# Shaping a Minibinder Against SpoVG

An arginine reaches out from a strand of SpoVG, a putative bacterial septation protein, placing a positive charge right beside a small hydrophobic patch. A 91-residue helical minibinder is modelled across this spot and the surrounding strands and loops.

The target's sequence is: MEITEVRIYLREEAKLKAYATITFDGSFVVHNMRVIDGKNGLFVAMPSRKKKDGTHQDIAHPITADLRKKIEEAVLSEYNKTLANPPQRPEPPAEISSPEEFSTGNLDIATDTK

The binder starts as: SSEEEEEEDEAADEAAIKALLAEFADLVSENGPTYASDPAINLAFDIVQGPISDEEAIEDLKDAIKKVDPKYRPVLRRMLRVVERRAARRS

Co-folded model of the target and the binder:
């Protein structure tokens, strides 16, 4: 199982630093991971939600420590890269804090000097 | 002055919930995040910023308190009390 893409959606908050998505094998995507700044450093929380029927639902999580570590390393590596070179026009995250700020999601494929 | 007091109480509750979220995030960081802590930390963020109702949050907090490691229970109980107070004022 290979991590083939990580996308970071930065936040300007004290504890919630970013949302993240991961793509495995170019074929399966997991949304709504959170990059959280804790006392002993950044960590990644996996998505989970309570369902309408009152039962808990883990949306997705690794079942081995090795995969959890691999996911965290990949997400945090991309987070640090994104901090160094913030995207000019980030795509909307799966969860949005400010909807009106996403009006320009399309960047041209060619380098634009505008 | 009672309208001003209600606004101050709402702001105080919101600030308290945010501070408790920060405290909880620190506790999770100190102890290493696990599958058991992830639902509770995500719930805490949803209470601050998400779409869940206070009634939903109360039910979820009671459940989380039963399931988490005892080290997390005090901060979640404090959060529960603040959410219950906020819910009573809004209802």
């Amino acid at each position: 199982m290979e991590i083939t893409e990580v996308r970071i959606y930065l936040r300007e908050e004290a504890k919630l630093k970013a949302y993240a998505t991961i793509t495995f094998d170019g074929s399966f995507v997991v949304h709504n991971m959170r990059v959280i700044d804790g006392k002993n450093g950044l960590f990644v929380a996996m998505p989970s939600r309570k369902k309408k029927d009152g039962t808990h639902q883990d949306i997705a999580h690794p079942i081995t420590a090795d995969l959890r570590k691999k996911i965290e390393e990949a997400v945090l590596s991309e987070y640090n890269k994104t901090l160094a070179n913030p995207p000019q026009r980030p795509e909307p995250p799966a969860e949005i804090s400010s909807p009106e700020e996403f009006s320009t999601g399309n960047l041209d494929i060619a380098t634009d000097t505008k | 002055s009672s309208e001003e007091e209600e606004e101050e109480d709402e702001a105080a509750d919101e600030a308290a919930i945010k501070a408790l979220l920060a405290e909880f995030a620190d506790l999770v960081s100190e102890n290493g995040p696990t599958y058991a802590s992830d639902p509770a930390i995500n719930l805490a963020f949803d209470i601050v910023q998400g779409p869940i109702s206070d009634e939903e949050a109360i039910e979820d907090l009671k459940d989380a308190i039963k399931k988490v490691d005892p080290k997390y229970r005090p901060v979640l109980r404090r959060m529960l009390r603040v959410v219950e107070r906020r819910a009573a004022r809004r209802s």

Every verdict on binding traces back to a prediction of the interface, with structures and outcomes computed rather than measured. Each round alters the parent, meaning the best design so far.

## Around the rim

Binder T34 lies in a loop and only grazes target R68. If we introduce T34N, does predicted binding go down?

Yes, it drops steeply, and the starting design remains the parent. The variant cannot be placed reliably on the target. Such a faint contact does not explain so large a loss, though asparagine may favor a different loop shape.

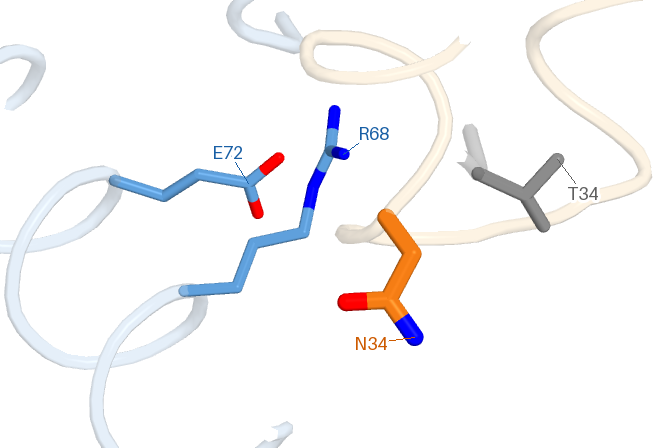
T34N overlaid on the parent's pose, with the old side chain gray, the new one orange, and target R68 and E72 blue. Here and below, any dashes link polar atoms that lie close in one sampled model; the discussion ignores those that don't recur across predictions.

On the binder's third helix, D60 rests against target K50 and forms a salt bridge with it. Is D60S bad news for predicted binding?

Yes, predicted binding suffers badly, and the substitution is dropped. No trustworthy arrangement of the complex emerges. Serine cannot supply the negative charge, so this parent may depend on the salt bridge to hold its position.

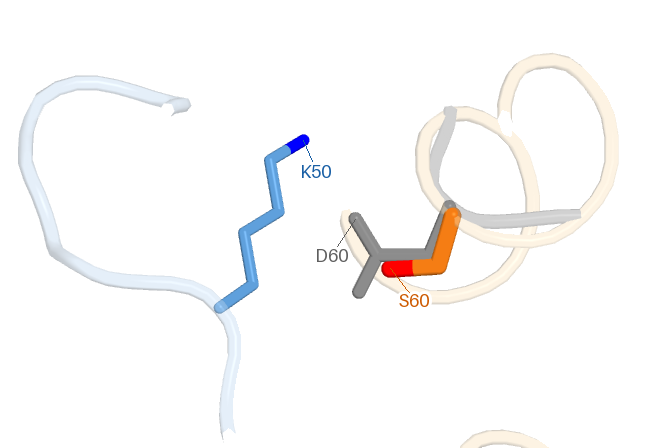
D60S overlaid on the parent's pose, beside target K50.

Binder S29, on the first helix, nestles against target G38 and F43 and hydrogen bonds to the backbone of target N40 and G41. Is S29D likely to make the binder stickier?

No, it is predicted to be far less sticky, and the parent stands. The variant's placement is uncertain. A carboxylate is costly to shield from water and cannot donate a hydrogen bond as serine does, which may make it a poor match for this loop.

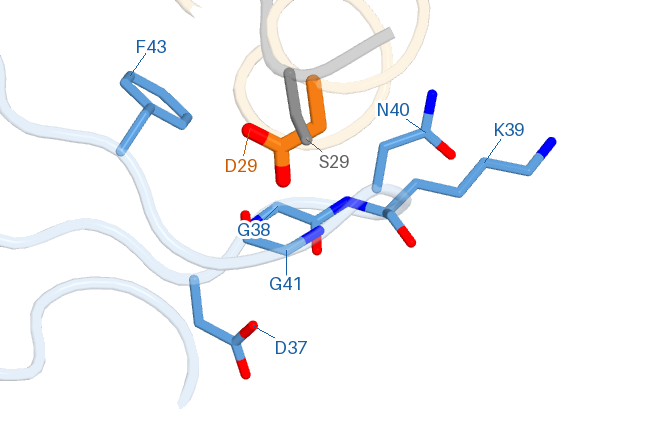
S29D overlaid on the parent's pose, near target D37 through G41 and F43.

## The central helix and its neighbors

On the binder's second helix, D38 touches target A45 and M46, hydrogen bonds to that methionine's backbone, and pairs with the charge of target R68. Can the D38E variant out-bind the parent?

No, it falls short in the prediction and is set aside. It has no dependable modelled position. Since the charge is unchanged, the extra methylene probably carries the carboxylate past the point where it can serve both the backbone and the arginine.

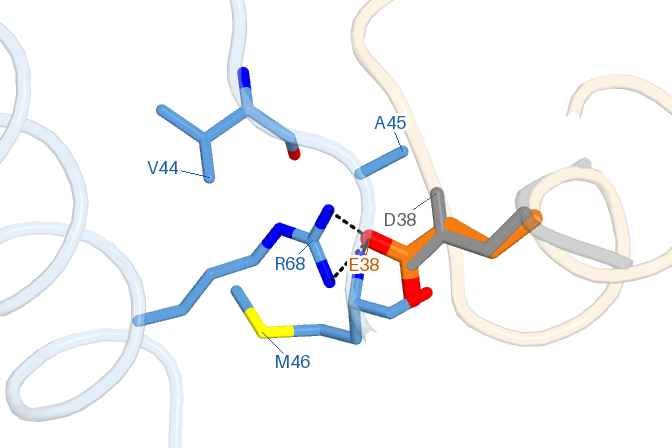
D38E with target V44, A45, M46 and R68.

Next door, binder P39 leans on target S48. If we introduce P39I, does predicted binding go down?

No, it goes up by a wide margin, and this variant becomes the parent. Binder I39 now lies against target H56, and contacts shift elsewhere. Binder A25, S29 and P33 gain contact with target F43, N40 and R68, respectively. Binder Y35 leaves target P62 and I63, and binder N42 loses a backbone hydrogen bond to target R34.

Isoleucine offers more hydrophobic surface and restores the backbone NH that proline lacks. Either feature could help the helix settle onto the target.

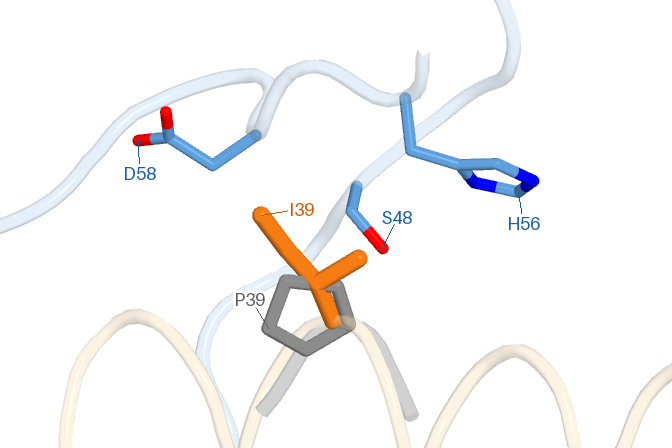
P39I with target S48, H56 and D58.

Binder F45 sits among target L16, I36 and the long side chains of K15 and R34, the arginine we met at the outset. Is F45W bad news for predicted binding?

Yes, predicted binding suffers, so phenylalanine stays. Tryptophan touches the same residues, while target F43 trades its contact with binder A25 for one with binder I41. The larger ring may nudge the helices without finding any new partner of its own.

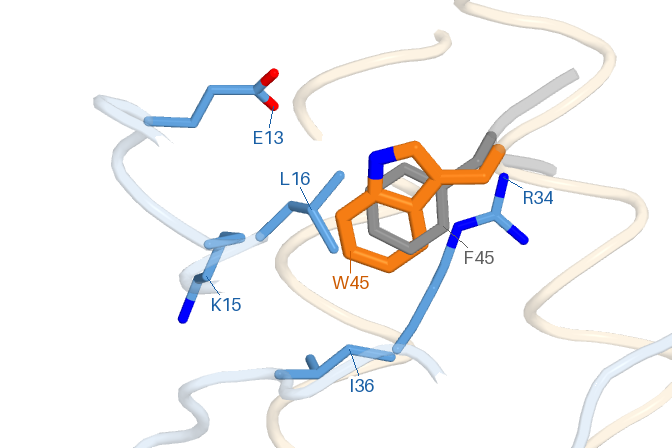
F45W with target E13, K15, L16, R34 and I36.

In this parent, binder D60 keeps its salt bridge to target K50 and also touches and hydrogen bonds to target H56. Is D60Q likely to make the binder stickier?

No, predicted binding is about unchanged, and the parent is kept. Glutamine gives up the lysine, lies along target G54, T55 and H56, and hydrogen bonds to the histidine and the glycine's backbone. These neutral contacts appear to compensate for the lost charge pair.

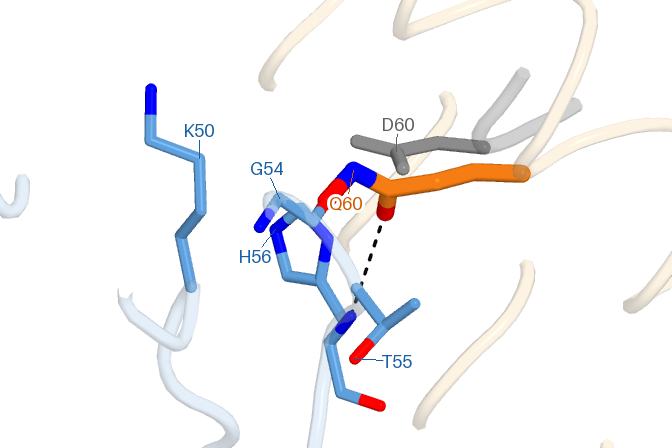
D60Q with target K50, G54, T55 and H56.

Early in the central helix, binder Y35 contacts target D58 and H61, with a hydrogen bond to the aspartate. Can the Y35K variant out-bind the parent?

No, the prediction is roughly a tie, and tyrosine remains. Lysine touches both residues and forms a salt bridge with target D58. Charged groups must shed water to pair up, so this bridge may be worth no more than the hydrogen bond it replaces.

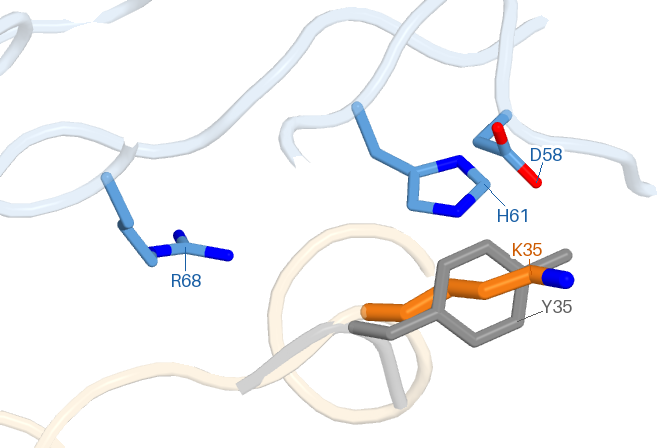
Y35K with target D58, H61 and R68.

Binder D46 forms a salt bridge with target R34. If we introduce D46N, does predicted binding go down?

No, it holds about steady, and the parent carries on. Asparagine has nearly the same shape and hydrogen bonds to the same arginine. A polar partner seems sufficient here, even without a charge.

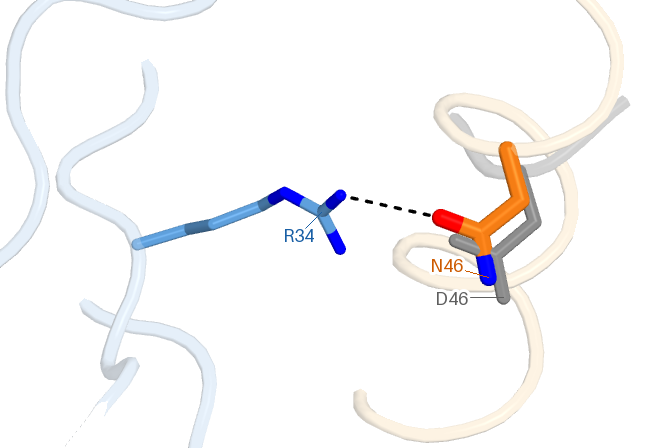
D46N with target R34.

## The target's glycine-flanked loop

Binder S29 now fits against target G38, N40 and F43, hydrogen bonding to the backbone of target K39 and N40. Is S29T bad news for predicted binding?

Yes, predicted binding suffers heavily, and serine stays. Threonine keeps the packing partners but loses the bond to target K39. Elsewhere, binder L21 reaches target K15, and binder Y35 loses its hydrogen bond to target D58. The added methyl probably disturbs how the hydroxyl meets the loop.

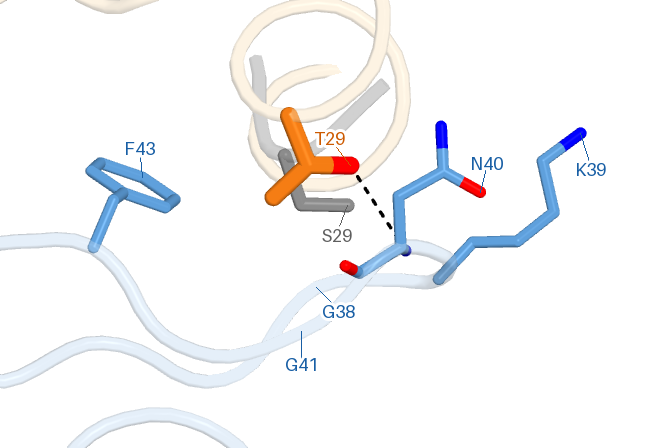
S29T with target G38 through G41 and F43.

This round changes binder A22, which touches target K15, along with that same loop-binding serine. Is A22N/S29Q likely to make the binder stickier?

No, it is predicted to be less sticky, and neither substitution is kept. Binder N22 still touches the lysine. Binder Q29 adds contact with target G41 but lacks the bond to target K39, and binder Y35 again loses its hydrogen bond.

We cannot divide the blame between the substitutions. Still, every variant lacking the serine fares worse, which suggests that its particular hydrogen-bond geometry matters.

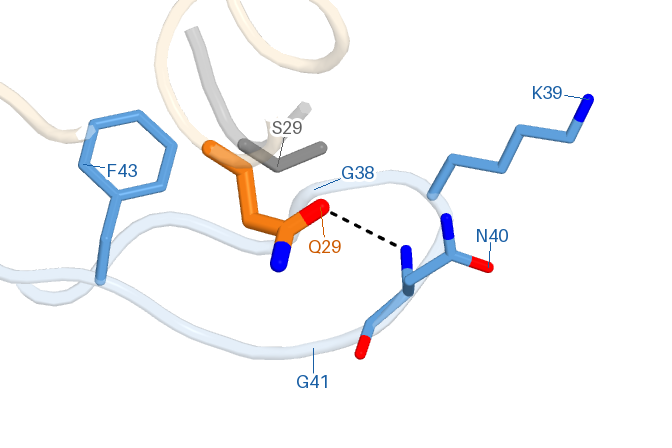
S29Q with target G38 through G41 and F43.

Binder E30 makes a salt bridge with target K39 and rests on target N40. Can the E30G variant out-bind the parent?

No, it falls far short in the prediction and is discarded. No convincing docked arrangement appears. Glycine removes the side chain and tends to loosen helices, and both effects may contribute.

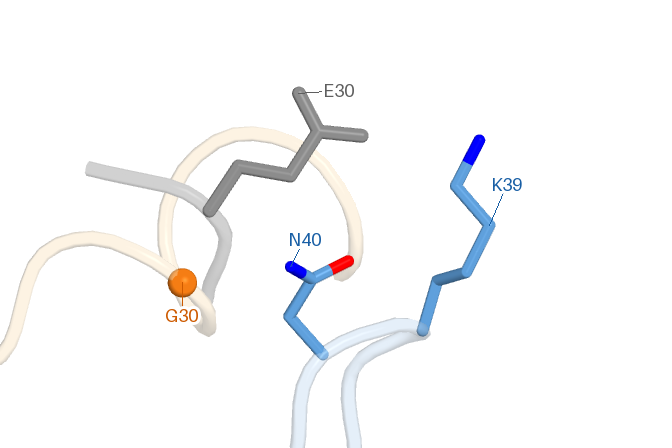
E30G overlaid on the parent's pose, near target K39 and N40.

Suppose a ring replaces that glutamate beside target K39 and N40. With E30Y, does predicted binding go down?

Yes, it drops, so glutamate stays. Tyrosine preserves the contact with target N40 but not the salt bridge, while binder Q49 gains a hydrogen bond to target E13. Taken with the glycine result, this suggests that bulk does part of the job and negative charge does the rest.

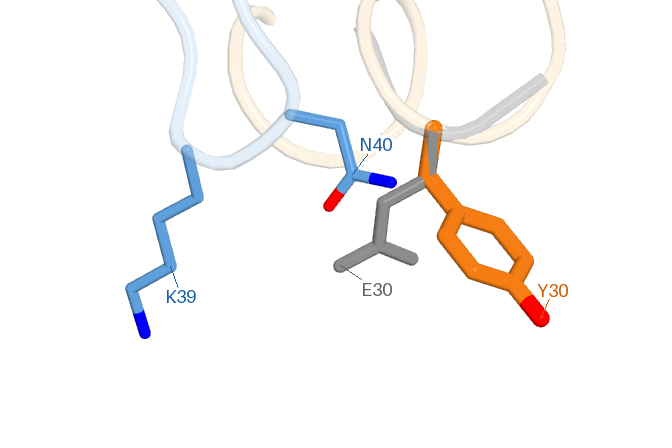
E30Y with target K39 and N40.

## The target's surface from K50 to R68

We return to binder Y35, which touches target H61 and hydrogen bonds to target D58. Is Y35V bad news for predicted binding?

No, it is neutral news, and the parent is unchanged. Valine still touches both residues without the hydrogen bond, and binder I39 picks up target Q57. With tyrosine, lysine and valine performing alike, this position seems to be tolerant.

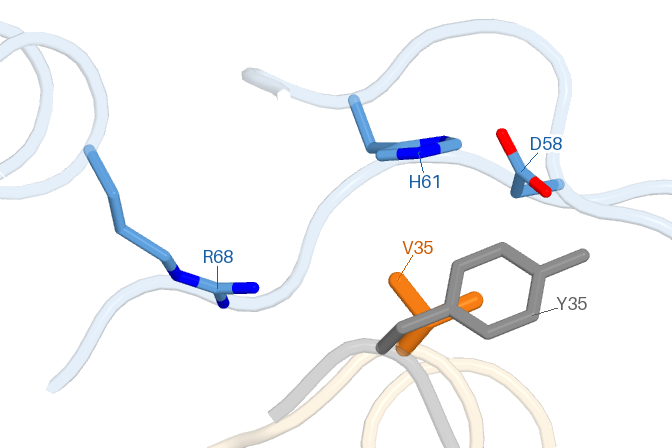
Y35V with target D58, H61 and R68.

Binder T34 still just brushes target R68. On the present parent, is T34N likely to make the binder stickier?

No, predicted binding is essentially unchanged, and threonine is retained. Asparagine makes similarly faint contact. Yet this substitution is very costly in the starting design, which differs only at binder position 39. The isoleucine there may steady the interface enough to absorb the change.

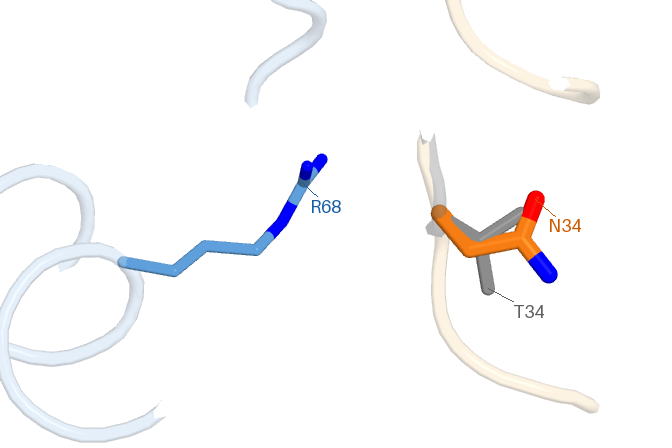
T34N with target R68.

Binder Y35 lies against target D58 and H61, whereas binder P51, in a loop, has no lasting contact with the target. Can the Y35R/P51K variant out-bind the parent?

Yes, it is predicted to, and it becomes the new parent. Binder R35 keeps both neighbors and forms a salt bridge with target D58. Binder K51 lands near target R34, a meeting of like charges that is hard to count as helpful. Meanwhile, binder I39, I41 and E56 gain contact with target Q57, F43 and K50, respectively.

Neither substitution can claim the credit alone. Lysine at binder position 35 makes the same bridge without a gain, so the benefit could come from arginine's shape, a loop freed of proline, or both.

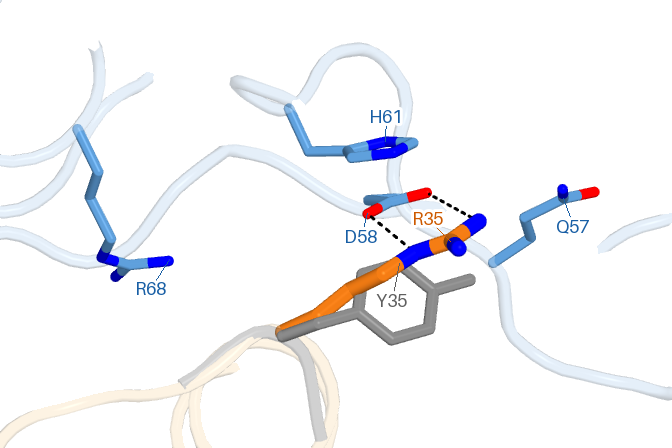
Y35R with target Q57, D58, H61 and R68.

Binder I39 now presses against target H56 and Q57. If we introduce I39V, does predicted binding go down?

No, it stays about level, and isoleucine is kept. Valine touches target H56 and D58, while binder A25 loses target F43 and binder D60 no longer packs against the histidine. Either branched hydrophobic side chain appears able to cover this spot.

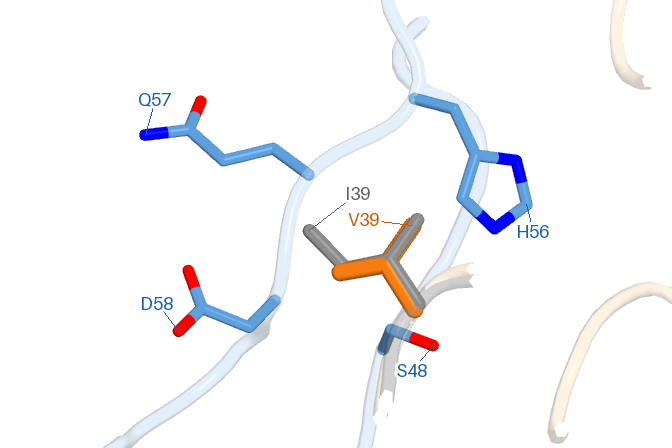
I39V with target S48, H56, Q57 and D58.

Binder D60 touches target K50 and H56, with a salt bridge to the first and a hydrogen bond to the second. On this parent, is D60S bad news for predicted binding?

No, it is good news: predicted binding rises, and the substitution is adopted. Serine rests on target T55 and hydrogen bonds to the backbone of target G54 and H56, as well as to the histidine's side chain. Binder N42 regains its backbone bond to target R34 and settles against target S48. Binder I39 shifts from target Q57 to D58, and binder A25 leaves target F43.

The same substitution badly hurts the starting design. A plausible explanation is that binder E56 now attends to target K50, freeing a short side chain to draw close to the strand's backbone.

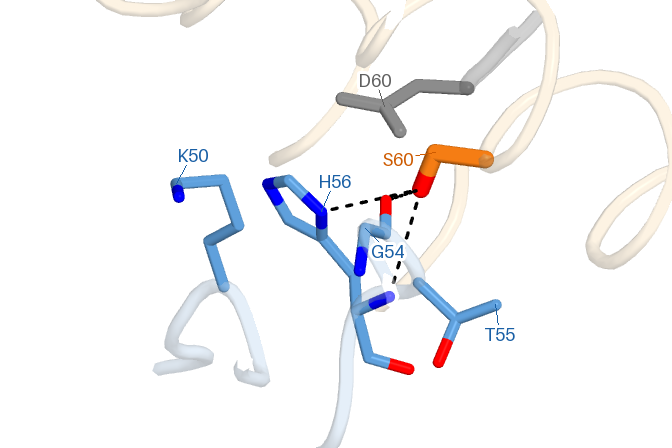
D60S with target K50, G54, T55 and H56.

## The interface as a whole

The best design overall carries Y35R/P39I/P51K/D60S. It is predicted to bind far better than the start, and its interface is modelled with confidence.

Its sequence is: SSEEEEEEDEAADEAAIKALLAEFADLVSENGPTRASDIAINLAFDIVQGKISDEEAIESLKDAIKKVDPKYRPVLRRMLRVVERRAARRS

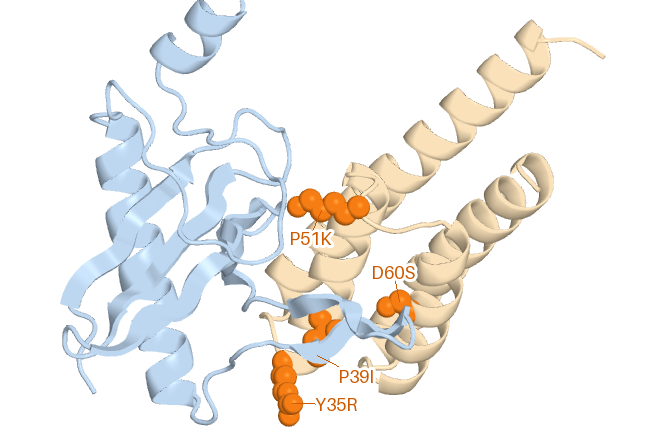
The whole final complex, with the target pale blue, the binder pale orange, and side chains that differ from the start as orange spheres.

At the center, the predictions favor a branched hydrophobic residue at binder position 39, against target H56, in place of proline. They prefer the short acid of binder D38 for target M46 and R68, and binder F45 for the patch around target L16 and I36. Enlarging these to glutamate or tryptophan is best avoided.

At the target's G38 to G41 loop, they favor binder S29 for backbone hydrogen bonds and binder E30 for the charge on target K39. Avoid even threonine in place of the serine, and avoid stripping the glutamate of its charge or side chain.

Binder position 35 accepts varied chemistry, with arginine favored in company with binder K51, and binder position 46 can meet target R34 with an acid or an amide. At binder position 60, the predictions favor a small hydroxyl against the target's G54 to H56 strand, but only in the design that already carries the other retained substitutions.